# Point mutations in a minibinder against glycerol-3-phosphate acyltransferase

The target is a protein from Gammaproteobacteria annotated as glycerol-3-phosphate acyltransferase. The sequence used here may represent a single domain.

Target sequence: MQTDRFIAHVYEDCPQLAPDVVHQCTLIALDSLCEQLPKDQTARMAEQLPDEISDAIRAGGERSDTSYVPISLDDFYGKVEFRTELPSRDTRQLVASVIRTLDKALSDGEAEAVALDLPSELDRLLH

The site combines helical and loop residues. Target Asp74, Asp75, Gly78, Lys79, Glu81, Phe82 and Arg83 form a helical stretch, which leads through a loop containing Glu85, Leu86 and Pro87 to Ser88 and Arg89. Target Glu35, Arg63 and a loop containing Tyr68 also belong to the site. The binder has 63 residues and faces this surface with two helices.

Starting binder: QTLPEDEWERVEVEVLKERYREFEARYGDDHGEEQRRFPAFAAEMRARLAELRARLDAEVAAQ

All structures are models, and computation alone decides whether a mutation strengthens, weakens or maintains binding. Each mutant is built on and compared with the reference, the best design up to that point. Mutations always refer to binder positions.

## 1. Q35K

Binder Gln35, in helix 2, hydrogen bonds to target Gln36, Lys79 and the backbone of Val69. The lysine mutant outperforms the starting design in silico and becomes the reference.

Lys35 forms a salt bridge with target Glu35, rests against that residue and Tyr68, and hydrogen bonds to the Arg63 backbone. Its own backbone bonds to target Tyr68. Elsewhere, binder Tyr20 loses its hydrogen bond to target Arg83, and binder His31 loses contact with target Glu35. A long, positively charged side chain that reaches both an acid and a backbone carbonyl probably outweighs these losses.

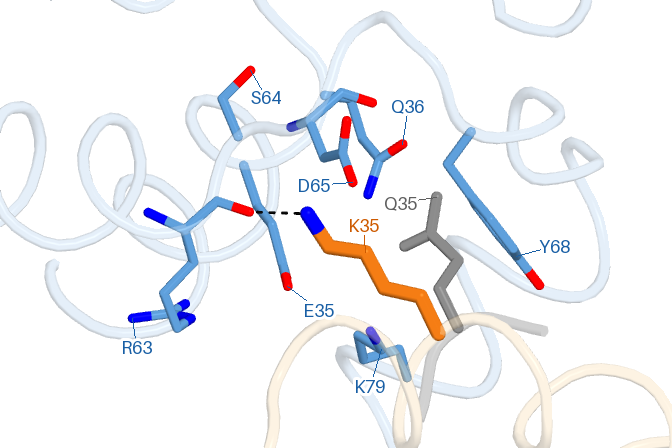
Q35K is shown with the old side chain in gray, the new one in orange and target residues, including Glu35, Arg63 and Tyr68, in blue. In every panel, a dashed line is a polar contact in that particular model; the description keeps to bonds found in a majority of the models.

## 2. K17R

In helix 1, binder Lys17 lies against target Glu85. Arginine here is expected to hurt binding, and Lys17 stays.

Arg17 keeps the contact and adds a salt bridge to Glu85, so the contacts do not explain the decline. An extra charge pair does not guarantee a better design.

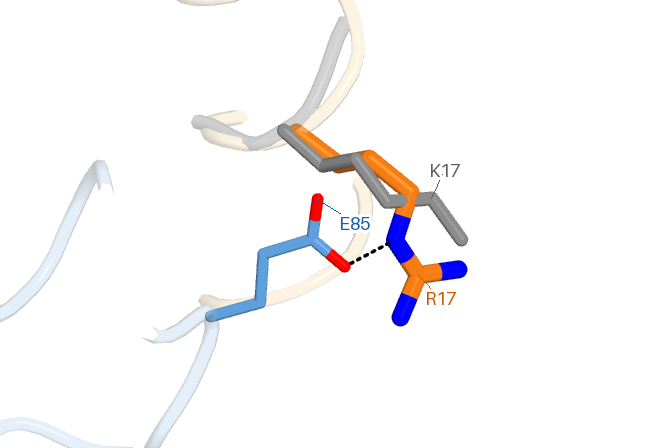
K17R is shown beside target Glu85.

## 3. H31D

Binder His31, in helix 2, rests against target Arg63. The aspartate mutant underperforms by a wide margin in silico and is discarded.

The model cannot place this binder reliably. Although aspartate complements the charge of arginine, it is short and lacks the flat ring of histidine, which may be what suits this contact.

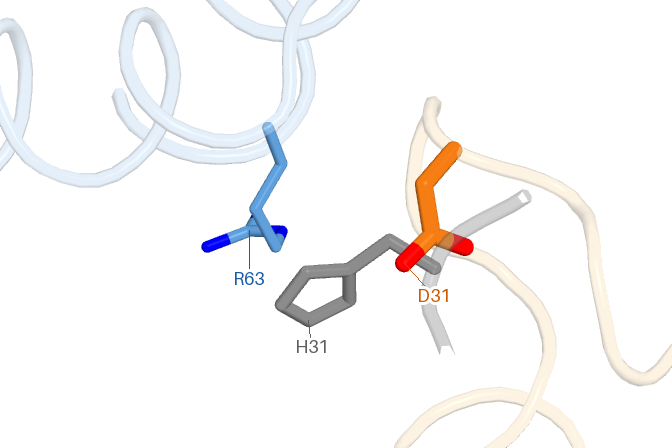
H31D, overlaid on the reference pose, is shown with target Arg63.

## 4. D57N

Binder Asp57 sits in helix 2 and makes no consistent contact with the target. The mutant performs on a par with the reference in silico and is not adopted.

Asn57 also stays clear of the target. Removing a charge away from the interface, while keeping the side chain's size, appears to matter little.

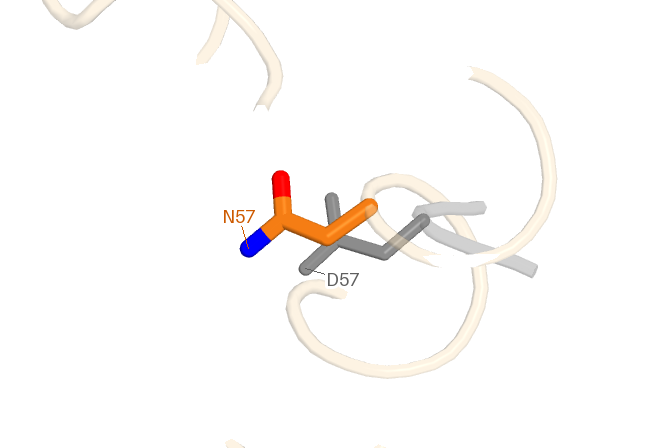
D57N is shown with no target residue near enough to draw.

## 5. V13L

Binder Val13, in helix 1, sits against target Glu85 and Pro87. Leucine is expected to hurt binding severely, so the reference keeps valine.

Leu13 still meets Glu85 but loses Pro87. Valine branches close to the backbone, and that compact shape probably fits the proline ring better than a longer side chain of similar chemistry.

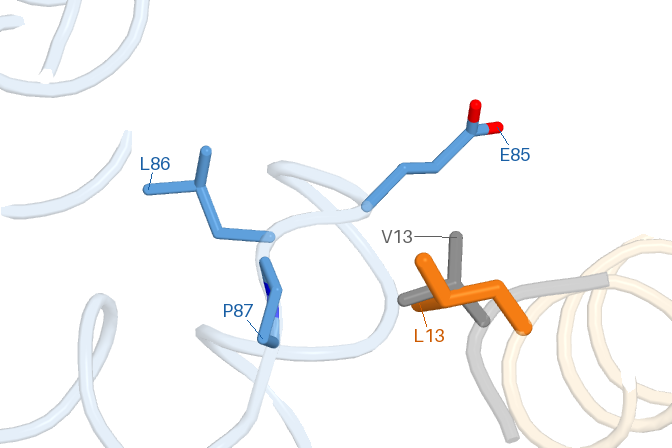
V13L is shown with target Glu85, Leu86 and Pro87.

## 6. K17L

This mutant replaces binder Lys17, the neighbor of target Glu85, with leucine. In silico it underperforms heavily, and it is dropped.

No dependable binding arrangement emerges. A branched hydrocarbon is probably a poor partner for the glutamate. Since arginine also falls short, the position seems to favor the slender, flexible shape of lysine as well as its charge.

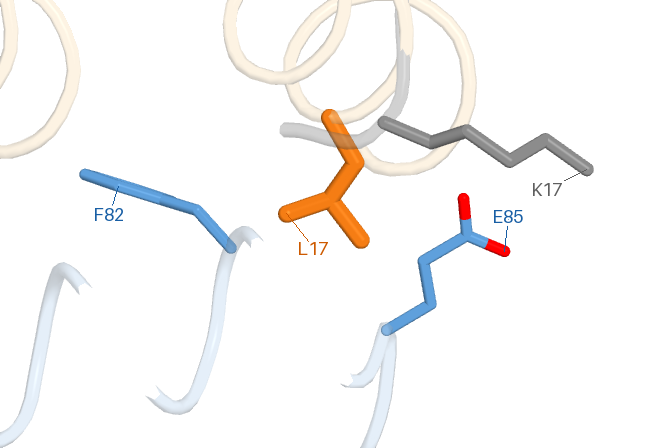
K17L, overlaid on the reference pose, is shown with target Phe82 and Glu85.

## 7. R46Q

From helix 2, binder Arg46 forms a salt bridge with target Asp75. Glutamine is expected to hurt binding greatly and is not carried forward.

The mutant's position on the target becomes uncertain. Glutamine is shorter and lacks the guanidinium group of arginine, so it probably cannot anchor this part of the helix to the target's acidic patch.

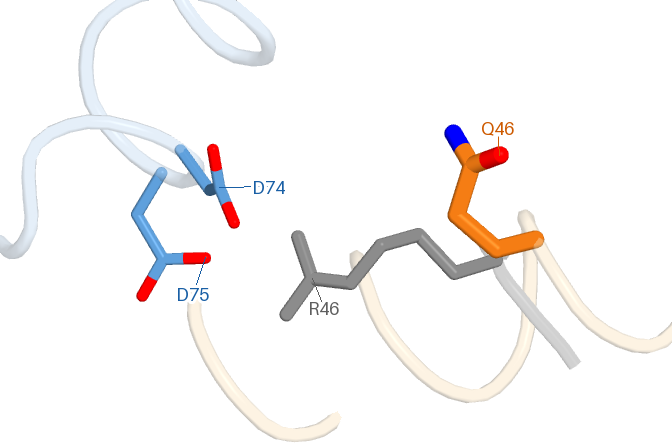
R46Q is shown with target Asp74 and Asp75.

## 8. E12A

Binder Glu12, in helix 1, lies near target Glu81, which carries the same negative charge. Alanine is expected to leave binding about unchanged, and the reference stands.

Ala12 makes no lasting target contact, and binder Leu16 loses its contact with Glu81. Either the repulsion is mild, or the benefit of removing it is offset by the lost packing.

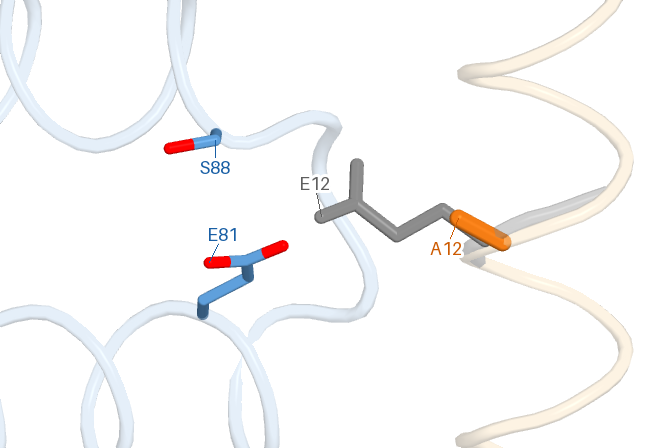
E12A is shown with target Glu81 and Ser88.

## 9. R36K

In the reference, binder Arg36 of helix 2 leans against target Tyr68. The lysine mutant underperforms in silico, so arginine remains.

Lys36 only grazes the tyrosine. Because the charge is preserved, the likely loss is the reach and broad, flat end of arginine, which suit an aromatic ring.

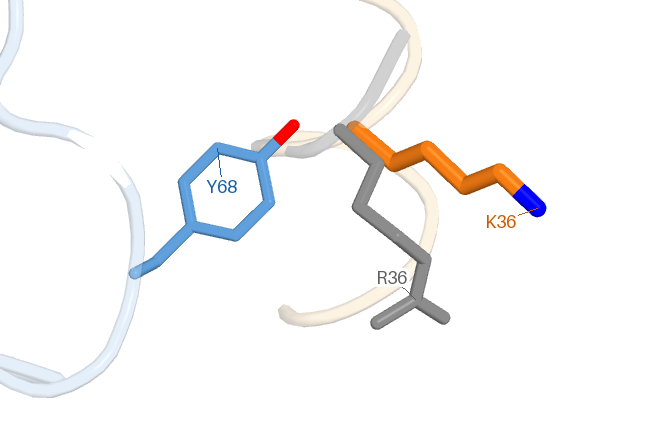
R36K is shown beside target Tyr68.

## 10. R46K

Lysine replaces binder Arg46, the salt-bridge partner of target Asp75. The change is expected to hurt binding substantially and is rejected.

As with glutamine, the model finds no trustworthy placement. Positive charge alone appears insufficient. Arginine reaches farther and can offer a carboxylate two hydrogen bonds at once, which may be what this position needs.

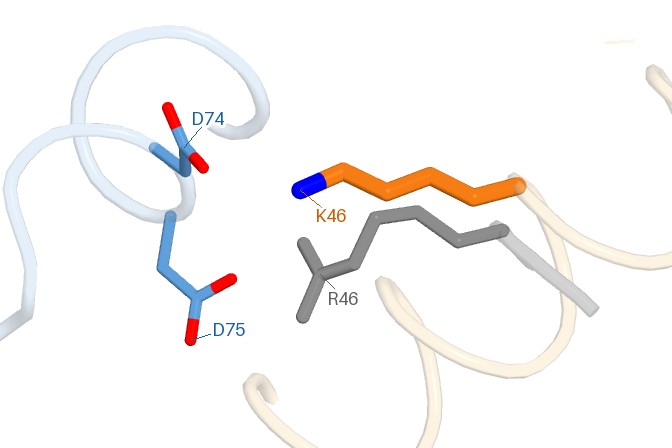
R46K is shown with target Asp74 and Asp75.

## 11. F41Y

Binder Phe41, in helix 2, contacts target Phe82, as do binder Leu16, Tyr20, Phe38 and Met45 in the starting design. The tyrosine mutant underperforms drastically in silico and is set aside.

The predicted complex is no longer well defined. Tyrosine adds only a hydroxyl, but within a largely nonpolar cluster that group may lack both room and a hydrogen-bond partner.

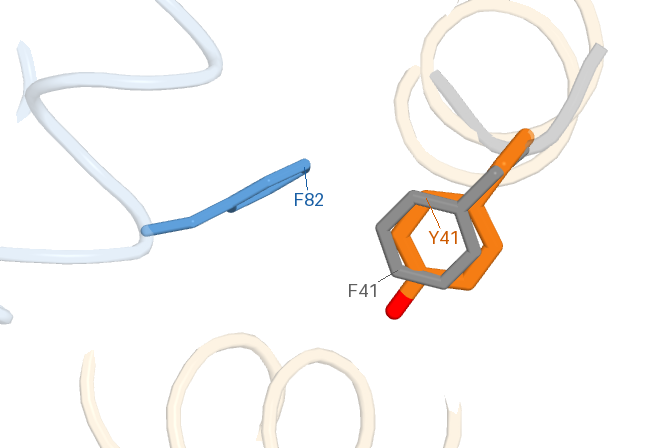
F41Y is shown beside target Phe82.

## 12. E9W

Near the start of helix 1, binder Glu9 touches target Pro87 and, in the reference, forms a salt bridge with Arg89. Tryptophan is expected to hurt binding badly, and Glu9 is retained.

The model does not settle on a binding mode. Tryptophan cannot pair with Arg89 as an acid does, and its large ring may also crowd the target loop.

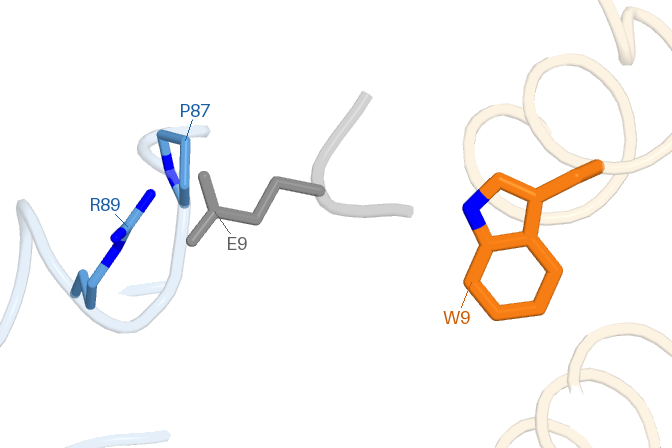
E9W, overlaid on the reference pose, is shown with target Pro87 and Arg89.

## 13. L3I

Binder Leu3 lies in the N-terminal loop and has no regular contact with the target. The isoleucine mutant outperforms the reference in silico and takes its place, so the reference now carries Q35K+L3I.

Ile3 does not engage the target either, leaving the gain unexplained by contacts. An indirect effect on the binder's own packing is possible.

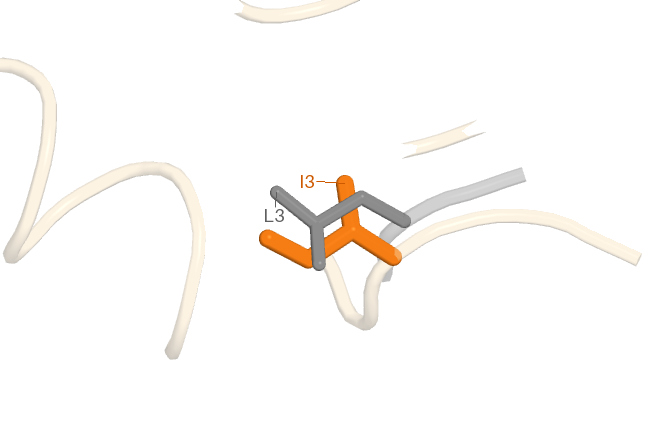
L3I is shown with no target residue within drawing distance.

## 14. R21E

In the current reference, binder Arg21 of helix 1 forms a salt bridge with target Glu85. Reversing its charge is expected to hurt binding, and the mutation is not kept.

Glu21 places a negative charge near Glu85, and this switch from attraction to repulsion is the likely cause. Binder Glu34 also loses a salt bridge with target Lys79, along with its unfavorable proximity to target Glu35.

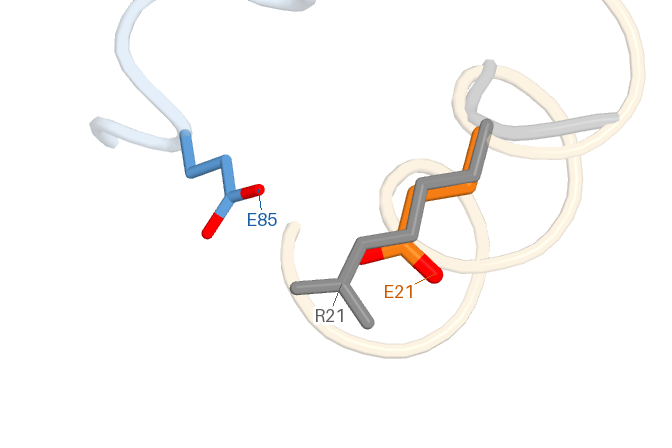
R21E is shown beside target Glu85.

## 15. R36V

Binder Arg36 lies against target Tyr68 and also hydrogen bonds to it through the binder backbone. With valine, the design underperforms sharply in silico, and the reference is unchanged.

The binder can no longer be positioned with confidence. Valine is probably too short to cover the tyrosine, and it is less favorable in a helix. The trend from arginine through lysine to valine suggests that reach matters here.

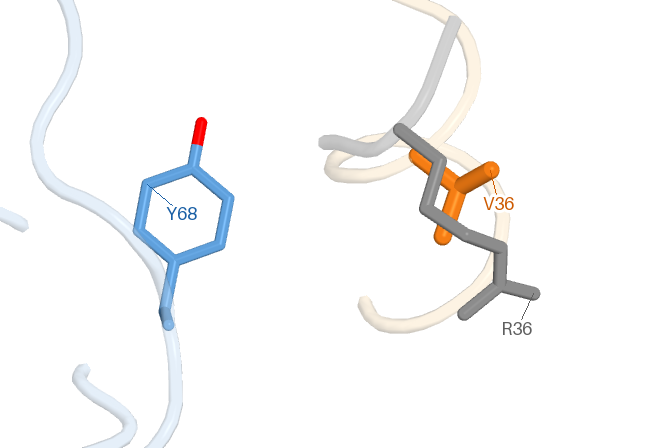
R36V is shown beside target Tyr68.

## 16. L16N

Binder Leu16, in helix 1, contacts target Glu81 and Phe82. Asparagine is expected to help binding, and Q35K+L3I+L16N becomes the reference.

Asn16 hydrogen bonds to Glu81 while staying against Phe82. The position borders both charged and nonpolar surface, and an amide probably serves this boundary better because it can donate a hydrogen bond to the carboxylate. The gain comes although binder Val13 loses contact with target Glu85. Binder Glu34 again loses both its salt bridge with target Lys79 and its proximity to target Glu35.

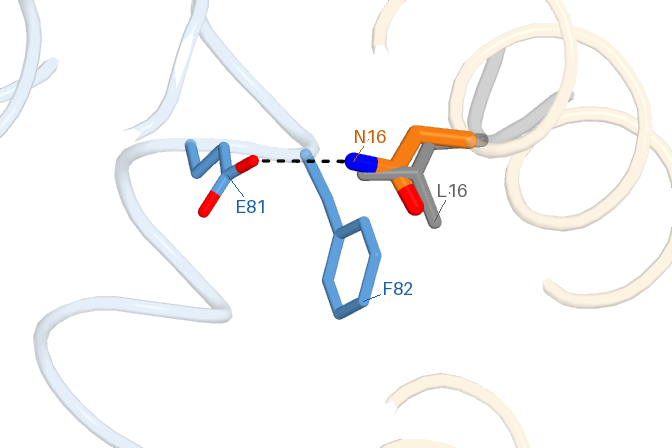
L16N is shown with target Glu81 and Phe82.

## 17. R46Y

Tyrosine is introduced at binder Arg46, which pairs with target Asp75. The mutant underperforms the reference in silico and is not adopted.

Tyr46 hydrogen bonds to the backbone of target Asp74, but the salt bridge is gone. The penalty is smaller than for glutamine or lysine, although those were compared with an earlier reference. A long side chain with a polar tip may partly reproduce the reach of arginine without matching its grip on Asp75.

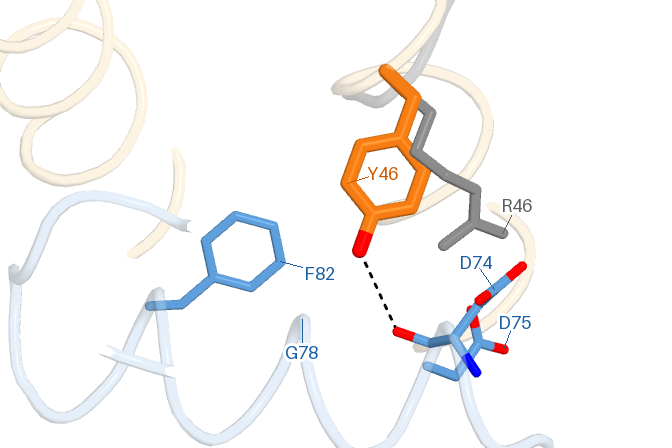
R46Y is shown with target Asp74, Asp75, Gly78 and Phe82.

## 18. A42P

Binder Ala42, in helix 2, makes only glancing contact with target Asp75 and Phe82. Proline is expected to hurt binding to a large degree, so alanine stays.

The model yields no reliable complex. Proline lacks the backbone hydrogen that a helix uses for bonding, and it probably distorts the segment carrying binder Phe38, Phe41, Met45 and Arg46.

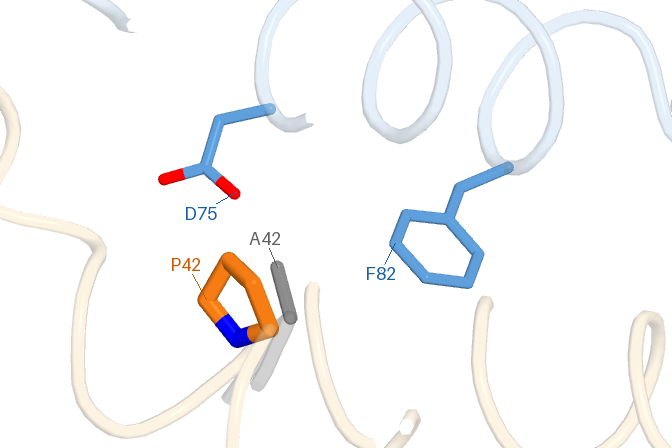
A42P, overlaid on the reference pose, is shown with target Asp75 and Phe82.

## 19. P39H

Binder Pro39, also in helix 2, brushes target Asp75. The histidine mutant underperforms by a large margin in silico and is discarded.

His39 gains a hydrogen bond to Asp75, but binder Lys35 loses both its packing and its salt bridge with target Glu35. Proline may set a local backbone shape that aims Lys35 at its partner, and the new bond apparently does not compensate.

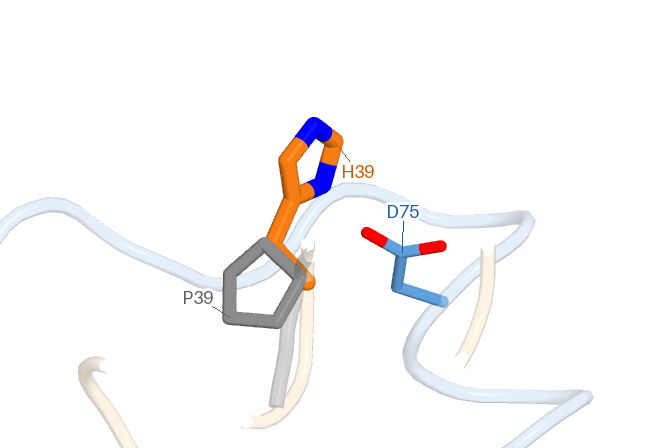
P39H is shown beside target Asp75.

## The resulting design

The best design is Q35K+L3I+L16N. It far outperforms the starting binder in silico, and its interface is predicted with confidence.

Final binder: QTIPEDEWERVEVEVNKERYREFEARYGDDHGEEKRRFPAFAAEMRARLAELRARLDAEVAAQ

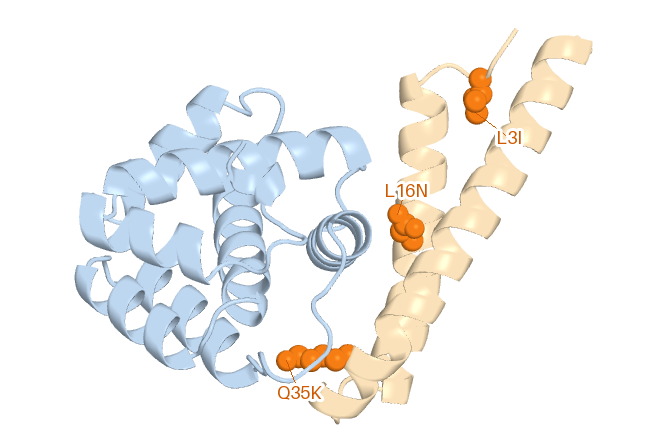
The whole final complex is shown with the target in pale blue, the binder in pale orange and the side chains that differ from the start as orange spheres.

## What the target wants from a binder

The predictions favor a largely nonpolar cluster around target Phe82, supplied by binder Tyr20, Phe38, Phe41 and Met45. Of these, only position 41 was varied, and it prefers phenylalanine to tyrosine. At the cluster's edge, asparagine at binder position 16 can touch Phe82 while hydrogen bonding to target Glu81.

Around this center, the predictions favor specific partners for the target's charges: binder Lys35 for target Glu35, binder Arg46 for target Asp75, binder Lys17 beside target Glu85, and binder Glu9 for target Arg89. Shape appears equally important, with compact binder Val13 against target Pro87, the ring of binder His31 against target Arg63, and long binder Arg36 against target Tyr68. Isoleucine is favored at binder position 3 for reasons the contacts do not reveal, while positions 12 and 57 tolerate the substitutions tried.

The models argue against treating lysine and arginine as interchangeable at binder positions 17, 36 and 46, placing an acid near target Glu85, introducing proline at binder position 42, or exchanging binder Pro39 for histidine. A new hydrogen bond or salt bridge does not by itself predict stronger binding, and it must be weighed against the contacts lost elsewhere.